Mutating a nanobody against an aspartyl protease

The target was an aspartyl protease, or possibly one domain of it: MGTFSLPFSISNADGTGSLTLEGMVDTGSLYSVVPGSILDELGIARDEEETFSLADGSLVEMDIGLALMTLEGRSRTVHVAFGTDDEIILIGAMTLERFGAAADPVNQRLVPARITL

The starting nanobody, numbered sequentially along its chain, was: QVQLVESGGGLVQAGDSLRLACAASGITLSDYNVGWFRQAPGKEREYIARISKLGGKAYYADSVKGRYTISRDNAKNTAYLQMNSLKPEDTANYYCAATGNYSGLLRPEFYDYWGQGTQVTVSS

Structure prediction before any mutation:
């Protein structure tokens, strides 16, 4: 089993500016992560700041913005984290939840998330 | 065939300036993220500057910020690196690179096209 990547489109929440990116699906990441310079150039505002714990126990602060994301033909407003410019682009767990999707790493695709009551 | 050709390197003294050029063929540079990297003997290739394809903005590594300026002339399909206030620690082989990727913008392994390099040597 491995991770996999998907194409997605991203724009600011007003729907202006648009870019198609390739993101690695990473359910270990809460937010989707995009290099901050890309988000800034798309005009996505840095609305909040969040503190995250890294695996070694250290803390990092990342800015969070609101973006319009299109994934597999569906569009949703999602929160994205402003990553450093040396990071790869990630599609995080909250983004998948927003799209009602789960990762299937064996078949390298998204599947509908199943919610059992 | 894609080709990036660096020029403008040479031997200079500390405090001098140099202007490197990166002439491209086989691609249109304005469609790419363009970066400059350098490699000193025995060291790994180091990111120094890039110019974004999306908005044409320039970004710099801290080690060169304020001393180096990256630019692009789309009519000549050429990128430039103006290097001022050169120091002996700037001695390296300088490489131009281009990528359509948006992941790993500071990482050499994410760049698709590379020049052969031009040597810059700064004596004290």
């Amino acid at each position: 089993m491995g991770t996999f990547s998907l194409p997605f489109s991203i724009s600011n929440a007003d729907g202006t500016g648009s870019l198609t990116l390739e993101g690695m699906v990473d359910t270990g990441s809460l937010y989707s992560v995009v290099p901050g310079s890309i988000l800034d150039e798309l005009g996505i505002a840095r609305d909040e700041e969040e503190t995250f714990s890294l695996a070694d126990g250290s803390l990092v602060e990342m800015d969070i913005g609101l973006a319009l994301m299109t994934l597999e033909g569906r569009s949703r407003t999602v929160h994205v984290a402003f990553g450093t410019d040396d990071e790869i682009i990630l599609i995080g767990a909250m983004t998948l939840e927003r799209f009602g999707a789960a990762a299937d790493p064996v078949n390298q695709r998204l599947v509908p998330a199943r919610i059992t009551l | 065939q894609v080709q990036l050709v660096e020029s403008g390197g040479g031997l200079v003294q500390a405090g001098d300036s140099l202007r490197l050029a990166c002439a491209a063929s086989g691609i249109t540079l304005s469609d790419y993220n363009v970066g400059w990297f350098r490699q000193a003997p025995g060291k790994e290739r180091e990111y120094i500057a890039r110019i974004s394809k999306l908005g044409g903005k320039a970004y710099y590594a801290d080690s060169v910020k304020g001393r180096y300026t990256i630019s692009r002339d789309n009519a000549k399909n050429t990128a430039y690196l103006q290097m001022n206030s050169l120091k002996p620690e700037d001695t390296a082989n300088y490489y131009c690179a281009a990528t359509g990727n948006y992941s790993g913008l500071l990482r050499p392994e994410f760049y698709d096209y590379w020049g052969q390099g031009t040597q810059v040597t700064v004596s004290s």

All structures and changes in binding described here came from computer predictions, and none was measured in the lab.

1. The first variant put S52->K into CDR2 of the starting nanobody, which served as the reference. S52 had formed a hydrogen bond with the target's E41. Predicted affinity was much lower, and the model could not place the variant reliably on the target. Although lysine complements glutamate in charge, it was probably too long to reproduce the serine's close-range bond.

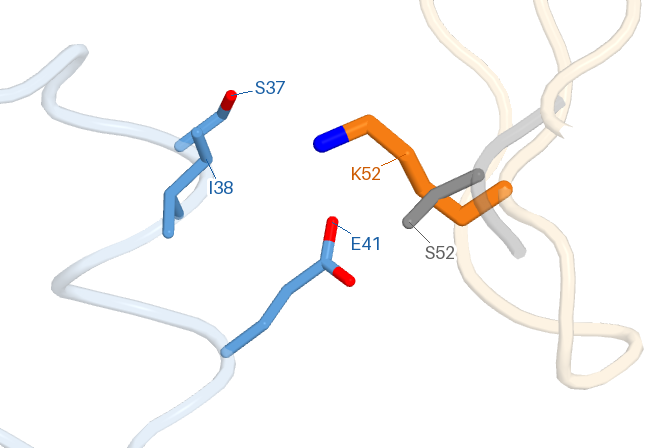
S52->K laid onto the reference's pose near target S37, I38 and E41, with the old side chain gray, the new one orange and target residues blue. Throughout, dashed lines are the polar contacts of just the one model drawn; only those that persist from model to model count as bonds in the text.

2. Y59->W changed a CDR2 tyrosine that rested against the target's S37 and hydrogen-bonded to E41. Predicted binding was far weaker, with no trustworthy binding mode. Tryptophan is also aromatic, but it is bulkier and lacks the hydroxyl, so it probably could not serve both target residues.

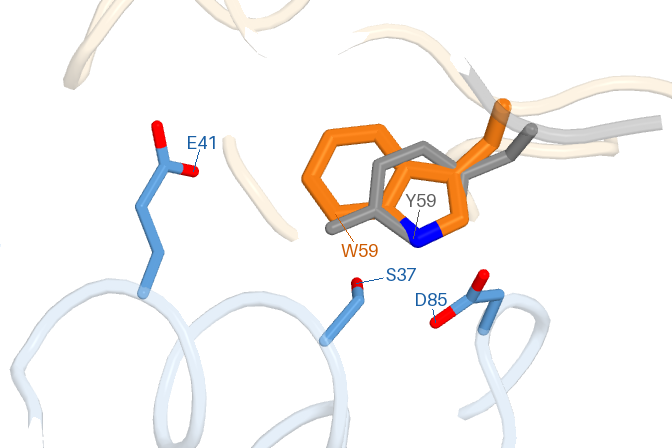
Y59->W with target S37, E41 and D85.

3. S52->G removed the binder side chain that bonded to the target's E41. The variant had much lower predicted affinity and an uncertain position on the target. Since glycine cannot crowd its neighbors, the likely cause was the missing hydroxyl, perhaps along with a floppier loop.

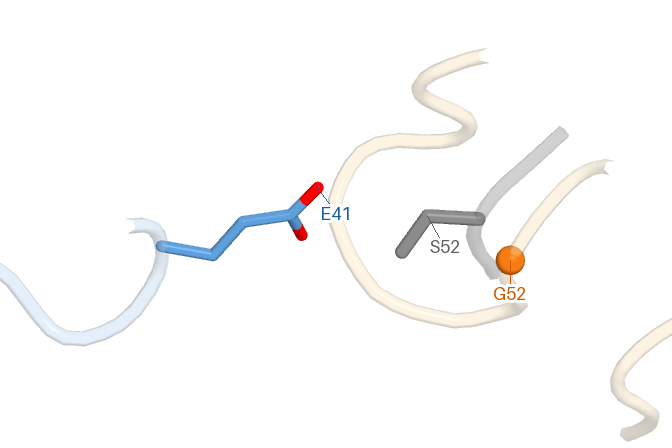
S52->G with target E41.

4. In CDR3, S103->F replaced a serine that touched the target's I88 and hydrogen-bonded to the backbone of I89. Predicted binding became much weaker, and no dependable complex emerged. A phenyl ring might seem a good partner for two isoleucines, but it offers no side-chain hydrogen bond and was probably too large for a spot so near the target's backbone.

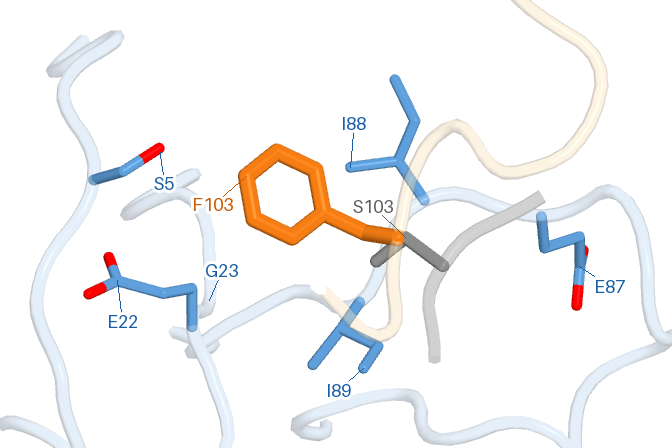
S103->F with target residues including E22, E87, I88 and I89.

5. S52->R exchanged the binder's short hydrogen-bond donor to target E41 for a long, positively charged one. Predicted affinity was far lower, and the docking was again unreliable. Together, the lysine, glycine and arginine results suggested that this position needed a small polar side chain, and that opposite charge was no substitute for fit.

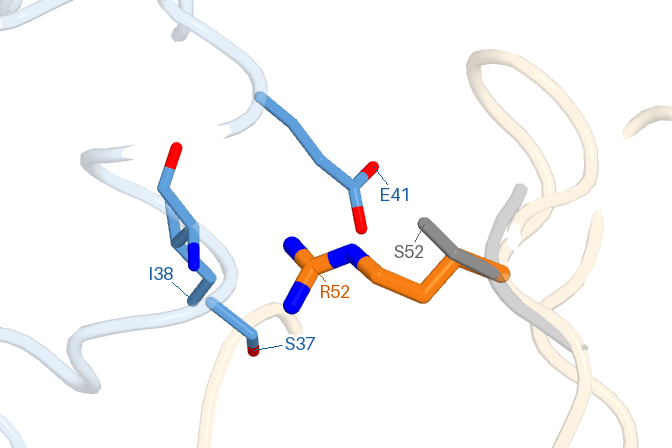
S52->R laid onto the reference's pose near target S37, I38 and E41.

6. Y102->D altered the CDR3 tyrosine that lay against the target's L19, L21 and I38. The result was much weaker predicted binding, without a well-defined complex. Those three residues form a hydrophobic patch, which aspartate would cover poorly while paying a penalty for shedding the water around its charge.

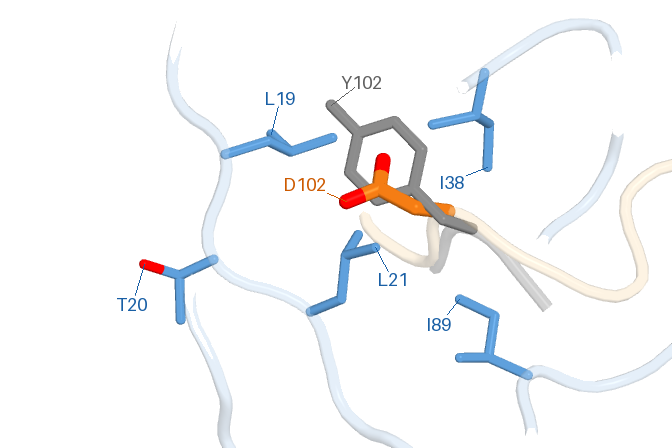
Y102->D laid onto the reference's pose near target residues including L19, L21 and I38.

7. With Y59->E, an acidic residue took the place of the binder's ring that met target S37 and E41. Predicted affinity was much lower, and the model settled on no convincing arrangement. Glutamate cannot ordinarily donate a hydrogen bond and would be expected to repel E41. As with tryptophan, the loss of tyrosine's particular pairing of ring and hydroxyl probably mattered.

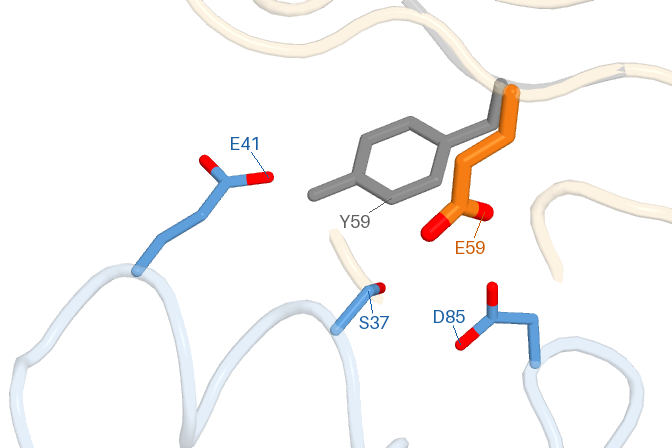
Y59->E laid onto the reference's pose near target S37, E41 and D85.

8. L106->T changed a CDR3 leucine that contacted the target's D85 and D86. Predicted binding was stronger, and this variant became the reference. T106 touched only D85, while the binder's neighboring L105 gained a contact with target P35. A smaller, more polar residue plausibly suited this acidic loop better and let L105 settle closer.

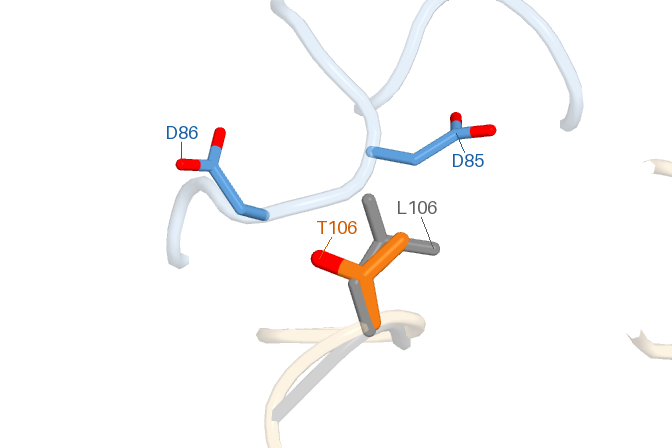
L106->T with target D85 and D86.

9. Y102->R, made on the new reference, swapped out the binder's ring over target L19, L21 and I38. Predicted affinity was far lower, and the nanobody's placement was left in doubt. Both a negative and a positive residue had now fared badly here, suggesting that the patch needed a nonpolar partner.

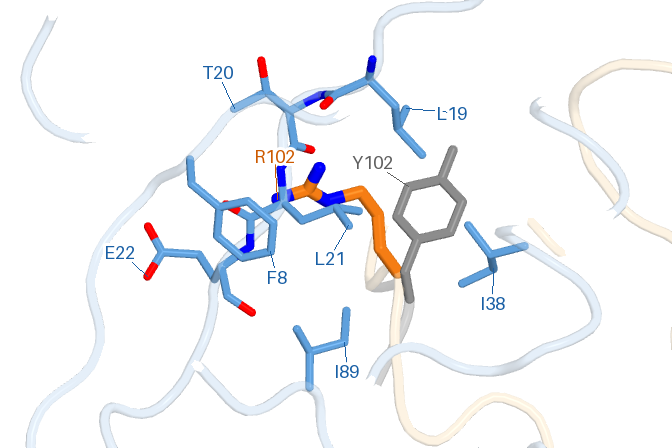
Y102->R laid onto the reference's pose near target residues including L19, L21 and I38.

10. L105->S shortened a CDR3 leucine that nestled against the target's P35, I38 and D85 and shared a backbone hydrogen bond with D85. Predicted binding was much weaker, and no credible pose was found. Serine could in principle keep the backbone bond, so the loss more likely came from removing the hydrophobic bulk against P35 and I38.

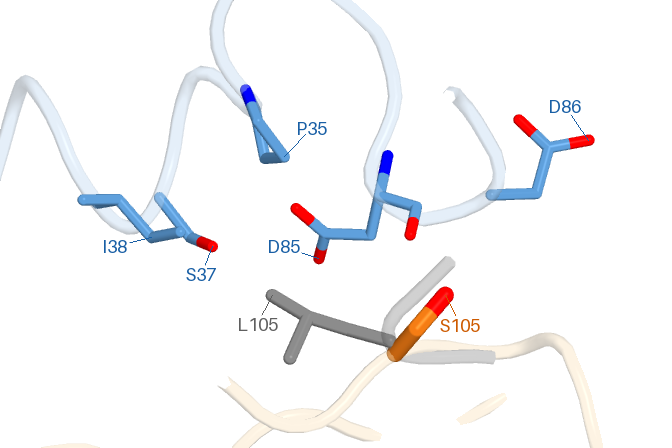
L105->S laid onto the reference's pose near target residues including P35, I38 and D85.

11. R50->Y replaced a CDR2 arginine that hydrogen-bonded to the target's S37 and formed a salt bridge with D85. This variant's predicted affinity was much lower. Y50 made hydrogen bonds to both residues and leaned on D85, but the salt bridge was gone, and the binder's L105 lost its packing with P35, I38 and D85. Neutral hydrogen bonds apparently could not make up for the missing charge pair and the disturbance to L105.

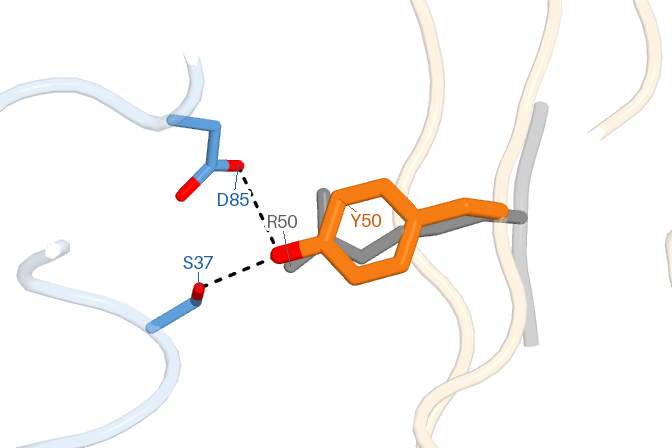
R50->Y with target S37 and D85.

12. Y102->F removed just the hydroxyl from the binder's ring on target L19, L21 and I38. Predicted binding was essentially unchanged, so the reference kept its tyrosine. F102 held all three contacts, while the binder's L54 traded a contact with target L42 for one with L19. Set beside the aspartate and arginine variants, this pointed to the ring as the useful part of Y102.

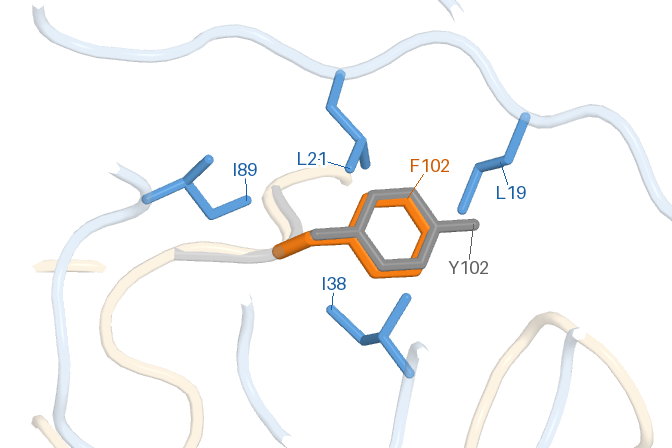
Y102->F with target L19, L21, I38 and I89.

13. G55->K added a side chain to a CDR2 glycine whose backbone hydrogen-bonded to the target's E41. Predicted affinity was higher, and the mutation joined L106->T in the reference. K55 kept the original bond, added one to the backbone of E41 and lay along that residue, and the binder's L54 also reached target L19. Lysine probably helped here because it had room to add contacts without sacrificing one, unlike at position 52. Its charge may have suited the acidic surface, although no salt bridge appeared.

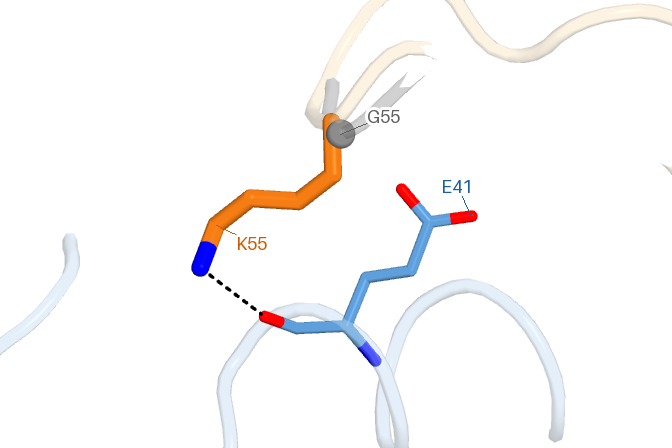
G55->K with target E41.

14. K53->D reversed the charge of a CDR2 residue that had no consistent contact with the target. The variant showed stronger predicted binding and took over as the reference. D53 made no consistent contact either. Meanwhile, the binder's R50 lost some packing against target D85 while keeping its salt bridge, and L54 no longer touched target L42. The contacts did not explain the gain, though an indirect effect on the loop's shape was possible.

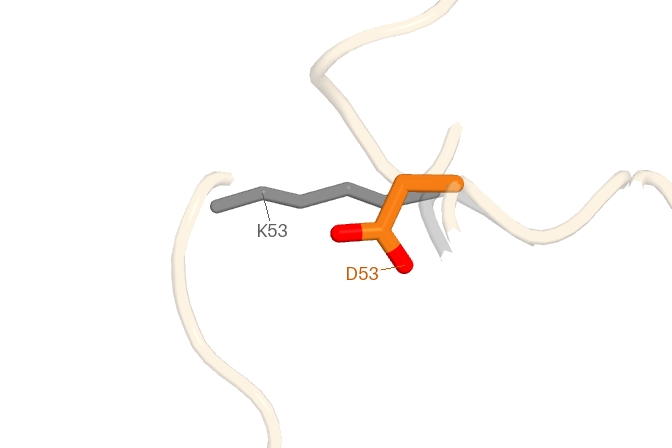
K53->D, with no target residue close enough to be drawn.

15. G104->H put a ring on a CDR3 glycine that shared a backbone hydrogen bond with the target's E87. Predicted affinity was far lower. H104 bonded to the backbone of D86 and touched I88, but the bond to E87 disappeared. The binder's R107 also lost its hydrogen bond to the D86 backbone, and F110 lost its contact with I88. Histidine seemed to take over its neighbors' partners while spoiling the close backbone fit that glycine allowed.

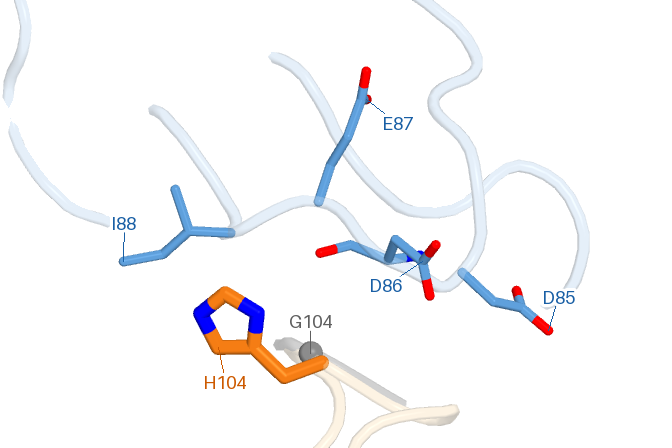
G104->H with target D85, D86, E87 and I88.

16. L54->H changed the CDR2 leucine that by then contacted the target's L19, I38 and E41. Predicted binding was weaker, and the mutation was dropped. H54 had no lasting contact with the target, the binder's K55 lost its backbone hydrogen bond to E41, and D53 came close to the like-charged E41. The more polar ring probably suited the hydrophobic patch poorly and let the loop shift.

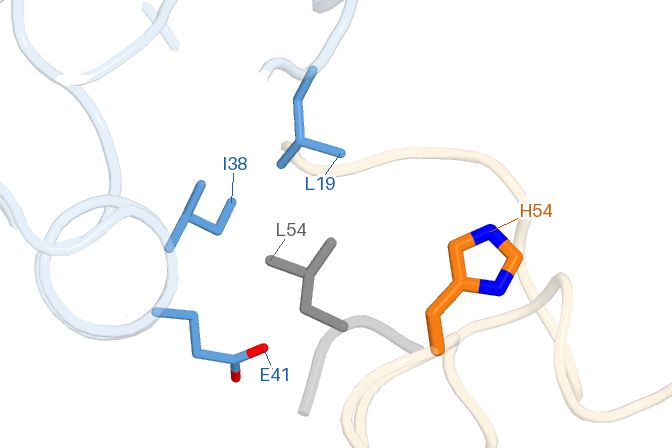
L54->H with target L19, I38 and E41.

17. G56->H enlarged a CDR2 glycine that only grazed the target's E41. Predicted affinity stayed about the same, and the reference was retained. H56 likewise only brushed E41, suggesting that this position lay at the rim, where a side chain had little to add or disrupt.

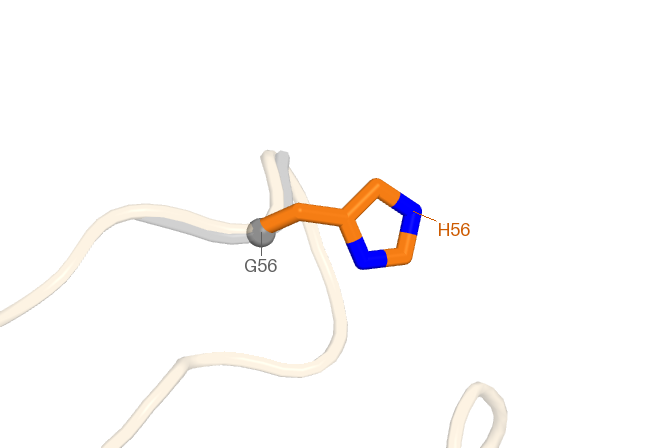
G56->H, with no target residue near enough to be shown.

18. L54->V trimmed the binder's leucine against target L19, I38 and E41. There was little change in predicted binding, so leucine stayed. V54 kept L19 and E41 but no longer reached I38, and the binder's Y59 gained a hydrogen bond to the backbone of target S37. Compared with histidine, valine suggested that aliphatic character mattered more here than exact length.

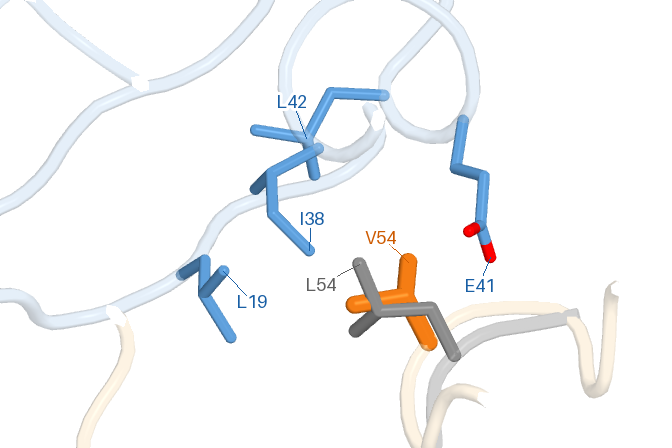
L54->V with target L19, I38, E41 and L42.

The best design was the reference from variant 14, carrying L106->T, G55->K and K53->D. Its predicted affinity was much higher than that of the starting nanobody, and its interface was modelled with confidence.

Its sequence was: QVQLVESGGGLVQAGDSLRLACAASGITLSDYNVGWFRQAPGKEREYIARISDLKGKAYYADSVKGRYTISRDNAKNTAYLQMNSLKPEDTANYYCAATGNYSGLTRPEFYDYWGQGTQVTVSS

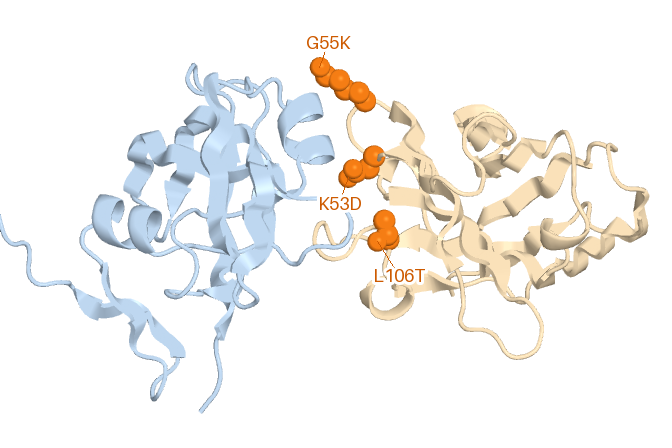
The final complex, with the target pale blue, the nanobody pale orange and the side chains that differ from the start as orange spheres.

Overall, the predictions favored a binder that covered the target's hydrophobic patch and met the acidic residues around it with well-fitted polar groups. Target L19, L21, P35 and I38 called for an aromatic ring at binder position 102, either tyrosine or phenylalanine, along with leucine at 105 and leucine or valine at 54. Target S37, E41 and D85 were best served by arginine at 50 for the salt bridge, a small serine at 52, tyrosine at 59 and lysine at 55. Along the target's loop from D85 to I89, the predictions preferred serine at 103, glycine at 104 and threonine over leucine at 106, in a CDR3 that lay close enough for backbone hydrogen bonds, with R107 bonding to D86 and F110 resting on I88. Aspartate was favored over lysine at 53, for reasons the contacts left open.

The changes to avoid, according to the predictions, were charged or polar replacements on the hydrophobic patch, bulky residues at 52, 103 or 104, and any loss of the salt bridge from R50 or the hydroxyls of S52 and Y59. The modelled gains all came from positions with no side-chain hydrogen bond or hydrophobic anchor to give up.